Student: How can a small helical binder cover methionine, valine and tyrosine side chains on a target helix while also accommodating the lysine and glutamate beside them? The target is an RNase H type-1 domain-containing protein from unclassified Caudoviricetes, possibly just one domain of it.

Target sequence: MIRSFSKSGSTSMLTDKEKAFNSYCLTNKEVSYNLMRIEMAVVQMSYYCNRSSDVTLTTDSSEVLDAIYTVLTNEGFKYSFNLPNKVLTISIF

Starting minibinder: PSELEQVRMRISANFARNAELFRLFIESDDDGEWKRYARQLHDVFTQLRKDAALNNQLEAELQ

This is the structural model for those sequences.
């Protein structure tokens, strides 16, 4: 499983969240900015085989965090957020 | 011409293109402008994720 683990949420729910991510990215520049930094960090982790990466977000708003968590969960990454410092830690191992 | 070398060249070019687009995105004040750059950045990230996976696959095959 698979998108794969699929036991709980319906696949259409995950697709809807991906679609909402694209809408948020195109309607809120702060969301878009932070998501692009996350996507670059993910690409760099994969290419350079780093175990983890830290990204300091410009905000701790729930709108930004929800969009980021949706993307990272959908991609299968592990992550944690240090709220006081606004540091998102992403790991792929 | 090595496939791995071609992939790495494409990744390097796309990292550079992504950095330029990101700068333009940050500097954009107009909604139309930053949305266009965001779409282009997303396309480049998609290409980079595919090529990073391919790079890692090809490196593993050289073991």

Tutor: It has to bury nonpolar surface without leaving polar groups short of partners. All structures and binding outcomes here are computed predictions, not experimental measurements. Each variant is compared with the parent, meaning the best design so far.

Student: What does p.Arg8His + p.Ala52Pro do? Binder Arg8, in helix 1, only grazes target Tyr47, while Ala52, in helix 2, rests against it.

Tutor: Predicted affinity falls sharply, and no reliable binding arrangement emerges. Proline probably disrupts helix 2, though the two changes are not separated.

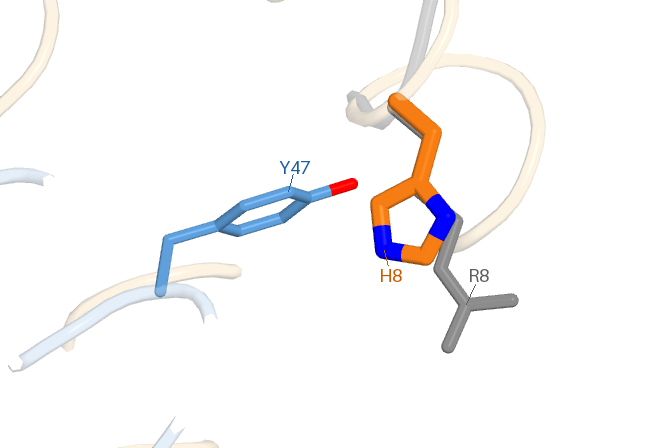
The p.Arg8His change overlaid on the parent's pose near Tyr47, with the old side chain gray, the new one orange and target residues blue. The close-ups each come from a single predicted structure, whose polar contacts are dashed; the text follows the consensus of the predictions, so the two can differ.

Student: And p.Ile26Gln? This helix 1 isoleucine touches target Tyr33, with a backbone hydrogen bond to target Lys29.

Tutor: It is predicted to be neutral, so the parent stays. Glutamine keeps both contacts and adds a hydrogen bond to Tyr33, which may only repay the cost of taking its amide out of water.

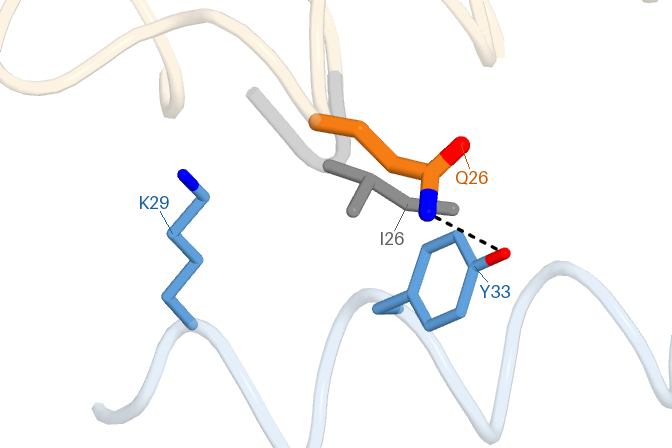
The p.Ile26Gln change beside target Lys29 and Tyr33.

Student: What about p.Lys35Tyr + p.Phe45Trp, in helix 2? Lys35 touches target Leu26 and hydrogen-bonds to its backbone; Phe45 covers target Met36, Glu39 and Met40.

Tutor: Predicted binding is far weaker, and the binder cannot be placed with confidence. The bulkier rings may not fit, but either change could be responsible.

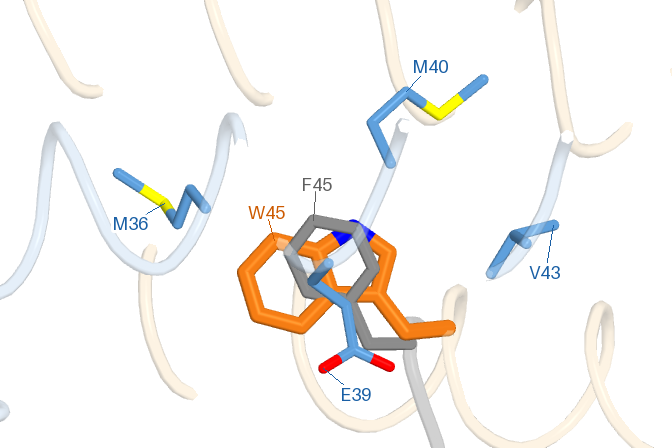
The p.Phe45Trp change with target Met36, Glu39, Met40 and Val43.

Student: How does p.Phe25Leu + p.Ile26Gln fare? Both old residues touch target Tyr33 and make backbone hydrogen bonds to target Lys29, and Phe25 also lies against Lys29 and target Ser32.

Tutor: Computed binding goes down. The binder shifts, Leu25 keeps only Tyr33, and the backbone bonds to Lys29 disappear, although binder Asp31 gains a salt bridge to it. Since p.Ile26Gln alone is neutral, leucine is the likelier cause.

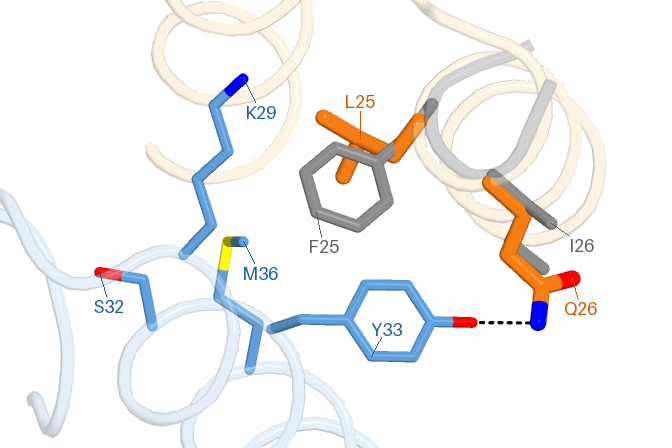
The p.Phe25Leu + p.Ile26Gln changes near target Lys29, Ser32, Tyr33 and Met36.

Student: Take p.Ser28Leu + p.Trp34Gln. Ser28, in the binder's loop, has a backbone hydrogen bond to target Lys29. Trp34, in helix 2, lies against target Leu26, Asn28 and Lys29.

Tutor: The pair is expected to reduce affinity greatly, leaving no trustworthy pose. Glutamine probably cannot replace the broad indole surface, though the loop change may also matter.

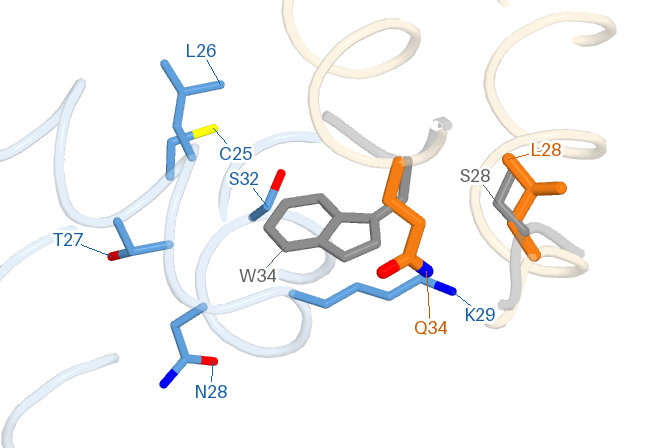
The p.Ser28Leu + p.Trp34Gln changes overlaid on the parent's pose near target Leu26, Asn28 and Lys29.

Student: What happens with p.Phe45Gln, replacing the ring over target Met36, Glu39 and Met40?

Tutor: Predicted affinity rises, and this becomes the parent. Gln45 keeps Glu39 and Met40, and binder Leu48 now reaches Met40 too. An amide may suit this border between charged and nonpolar surface in the present pose, but the contacts do not clearly explain the gain.

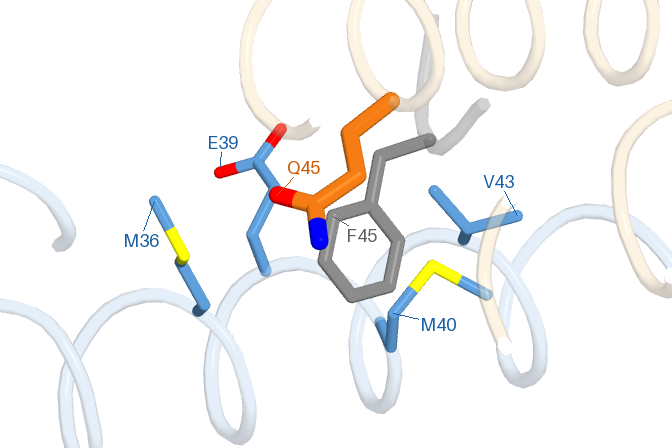
The p.Phe45Gln change among target Met36, Glu39, Met40 and Val43.

Student: Binder Asn55, late in helix 2, touches target Tyr47. What does p.Asn55His do?

Tutor: Computed binding holds level, and the change is not kept. Histidine touches the same tyrosine, apparently to no extra advantage.

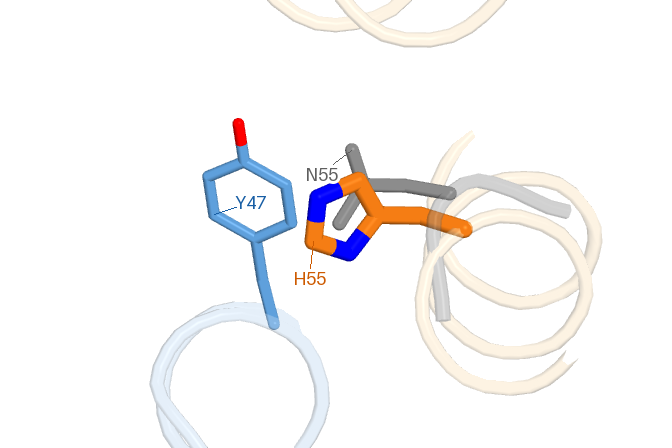
The p.Asn55His change beside target Tyr47.

Student: And p.Asn55Ser, at that same contact?

Tutor: Predicted affinity is about the same, so Asn55 stays. Serine also reaches target Tyr47, suggesting that size matters little here.

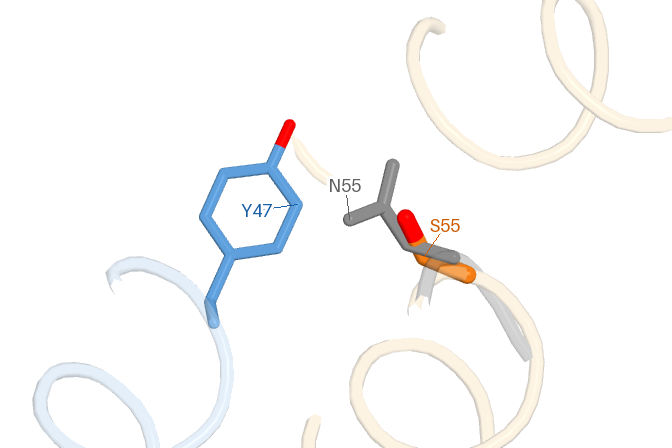
The p.Asn55Ser change beside target Tyr47.

Student: Consider p.Leu41Phe + p.Gln45Met + p.Asn55Asp, all in helix 2. Leu41 touches target Met36, Gln45 target Glu39 and Met40, and Asn55 target Tyr47.

Tutor: The combination is predicted to be deleterious. Phe41 adds target Met40, Met45 adds target Val43, and Asp55 keeps Tyr47, but binder Phe15 and Asn18 lose Met40. Helix 2 may be crowding helix 1 off that methionine, though no single change can be blamed.

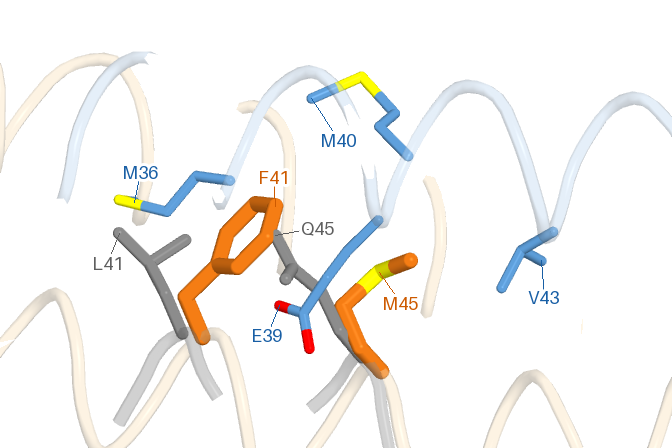
The p.Leu41Phe + p.Gln45Met changes with target Met36, Glu39, Met40 and Val43.

Student: What about p.Phe25Leu + p.Trp34Gln? Both binder rings sit against target Lys29 and its neighbors.

Tutor: Computed binding goes down steeply, with no dependable pose. Removing both rings plausibly leaves this end of the interface unsupported.

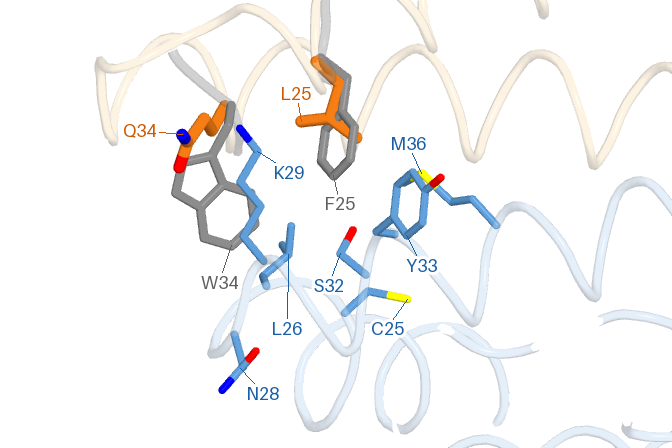
The p.Phe25Leu + p.Trp34Gln changes overlaid on the parent's pose near target Leu26, Lys29, Ser32 and Tyr33.

Student: And p.Ile11Leu + p.Phe25Ala + p.Ala38Pro? Ile11, in helix 1, touches target Tyr47, and Phe25 covers target Lys29, Ser32 and Tyr33. Ala38, in helix 2, just brushes the target around Ser32 and Met36.

Tutor: Predicted binding is much weaker, and the placement is too uncertain to read contacts from. Proline lacks the backbone NH that a helix needs, making it a suspect, as is the space left by Ala25.

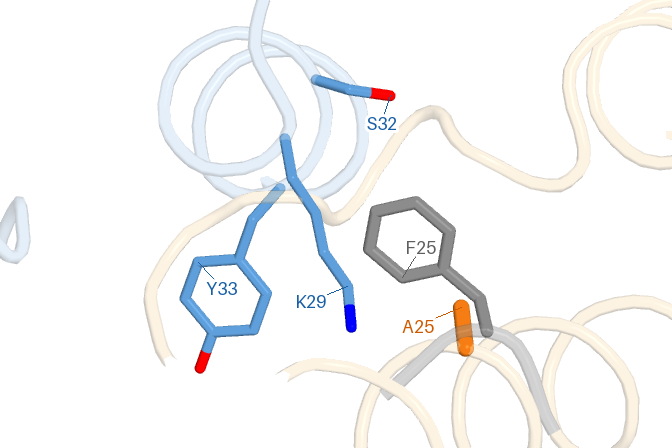
The p.Phe25Ala change overlaid on the parent's pose by target Lys29, Ser32 and Tyr33.

Student: Binder Asn56, in helix 2, hydrogen-bonds to the backbone of target Ser46. How does p.Asn56Ser fare?

Tutor: It is expected to leave affinity about where it is, and the parent stands. Serine makes the same bond, so either small polar side chain seems adequate.

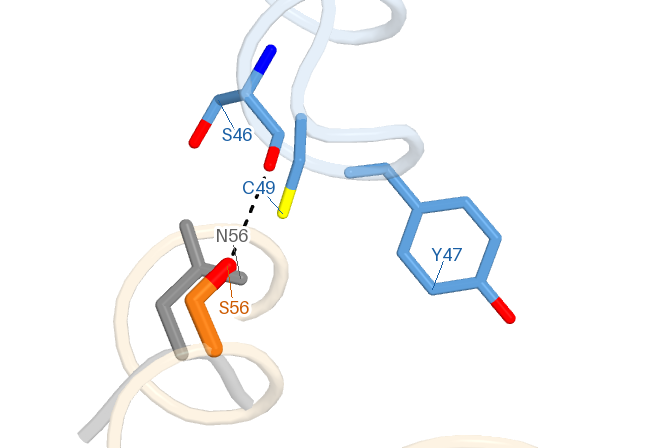
The p.Asn56Ser change near target Ser46, Tyr47 and Cys49.

Student: What of p.Gln45Leu + p.Leu48Ile + p.Arg49Asn, in helix 2? Gln45 touches target Glu39 and Met40, and Leu48 target Met40 and Val43. Arg49 lies on target Val42 and Val43 and forms salt bridges with target Glu39 and Glu75, though close to target Lys17.

Tutor: Predicted affinity falls a long way. All three new residues touch Val43, but Ile48 loses Met40 and Asn49 has no salt bridges. The lost charge pairing is a plausible cause, although it is not isolated.

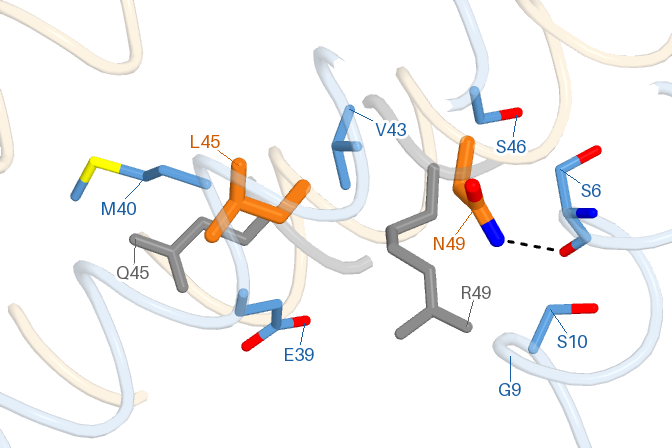
The p.Gln45Leu + p.Arg49Asn changes near target Glu39, Met40, Val43 and Ser46.

Student: How about p.Phe25Val + p.Ala52Val? Phe25 covers target Lys29, Ser32 and Tyr33, and Ala52 meets target Tyr47.

Tutor: Together they are expected to enhance affinity, and both are carried forward. The binder shifts, with Val25 keeping Tyr33 and the backbone bond to Lys29, and Val52 adding target Ser46. Binder Trp34 trades target Leu26 for Thr27 and Ser32, while binder Phe22 gains target Met40. The valines may let the helices seat better, but neither can take the credit alone.

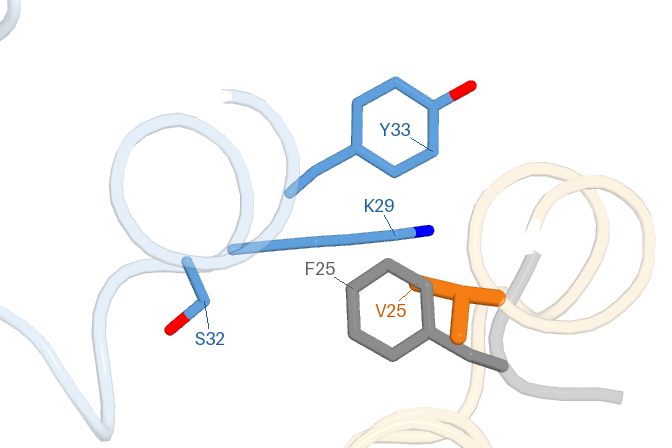
The p.Phe25Val change beside target Lys29, Ser32 and Tyr33.

Student: In this parent, Gln45 touches target Met36 and Glu39 and hydrogen-bonds to the Met36 backbone. What does the reversal p.Gln45Phe do?

Tutor: It is predicted to be neutral, so Gln45 stays. The ring gives up the hydrogen bond and reaches target Met40, which binder Leu48 loses. Glutamine's earlier advantage seems to depend on the pose and surrounding residues.

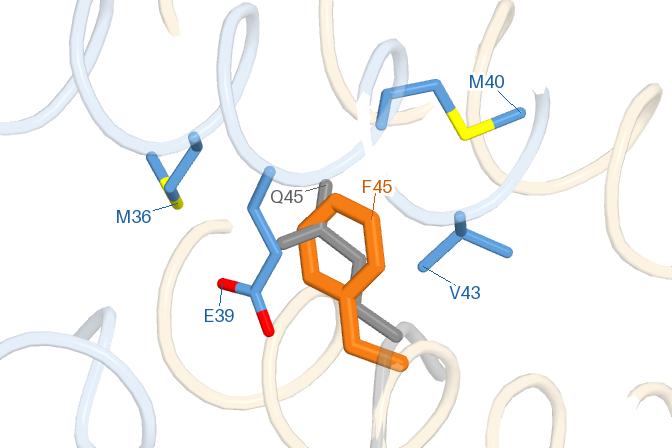
The p.Gln45Phe change among target Met36, Glu39, Met40 and Val43.

Student: And p.Leu41Ser + p.His42Asp, in helix 2? Leu41 rests on target Met36, while His42 only skims target Arg3 and Ser4.

Tutor: Computed binding hardly moves, and neither is kept. Ser41 nearly loses Met36, while Asp42 forms a salt bridge with Arg3 but sits near the like charge of target Glu39. Gains and losses may cancel.

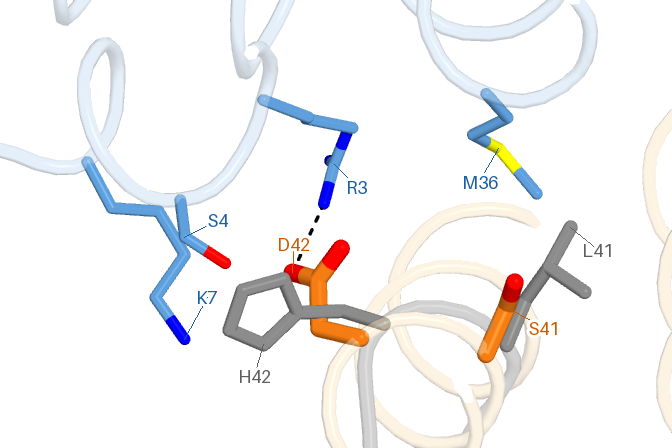
The p.Leu41Ser + p.His42Asp changes with target Arg3, Ser4, Lys7 and Met36.

Student: What does p.Asn18Ala + p.Phe22Leu + p.Gln45Phe do? In helix 1, Asn18 touches target Met40, and Phe22 spans target Tyr33, Met36, Arg37 and Met40. Gln45 sits on target Met36 and Glu39.

Tutor: Predicted binding is stronger, and all three are kept. Ala18 holds Met40, Leu22 retains all but Met40, and Phe45 covers Met36, Glu39 and Met40. Binder Phe15 regains target Val43, and binder Val25 reaches Met36. Since p.Gln45Phe alone is neutral, the smaller helix 1 residues probably contribute, perhaps by allowing a closer fit.

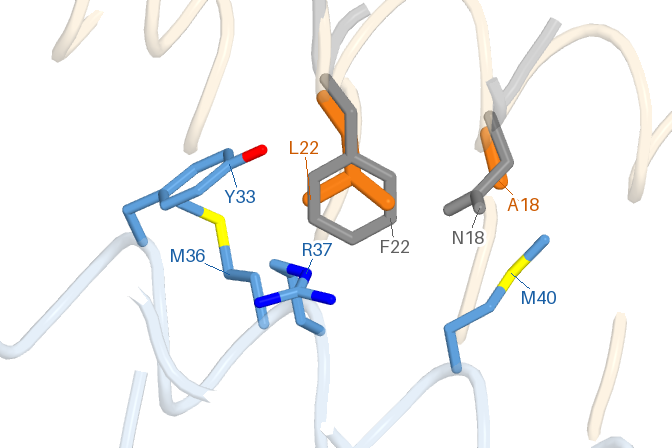
The p.Asn18Ala + p.Phe22Leu changes near target Tyr33, Met36, Arg37 and Met40.

Student: Which design is best overall?

Tutor: That one, which differs from the start by p.Asn18Ala + p.Phe22Leu + p.Phe25Val + p.Ala52Val. Its predicted binding is far stronger than the starting design's, and its interface is modelled with confidence.

Final sequence: PSELEQVRMRISANFARAAELLRLVIESDDDGEWKRYARQLHDVFTQLRKDVALNNQLEAELQ

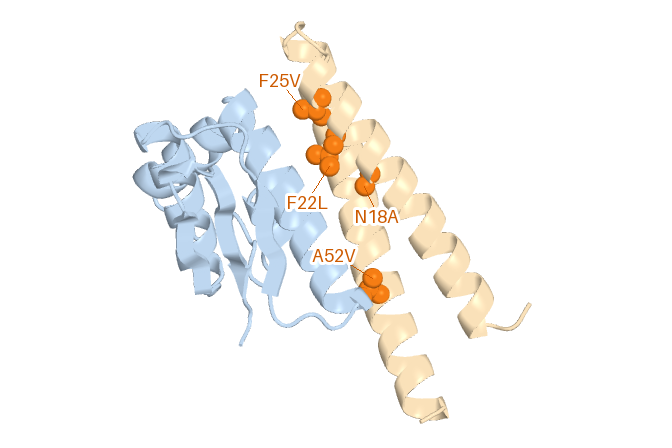
The whole final complex, with the target pale blue, the binder pale orange and side chains that differ from the start as orange spheres.

Student: So what does this target want from a binder?

Tutor: The predictions favor a fitted nonpolar face along target Tyr33, Met36, Met40, Val43 and Tyr47. The binder supplies aromatic Phe15, compact Ala18, and aliphatic Ile11, Leu22, Val25 and Val52. At one end, they favor the broad ring of binder Trp34, with backbone hydrogen bonds from positions 25, 26 and 28 to target Lys29. Farther along, they favor positive Arg49 opposite target Glu39, and a small polar residue at binder position 56 for the backbone of target Ser46.

Binder positions 26 and 55 tolerate the polar replacements tried, and position 45 takes glutamine or phenylalanine, depending on its surroundings. The predictions disfavor variants that put proline in a helix, remove Trp34 or Arg49, or carry Leu25, Phe41 or Trp45, although each of those warnings comes from combined changes.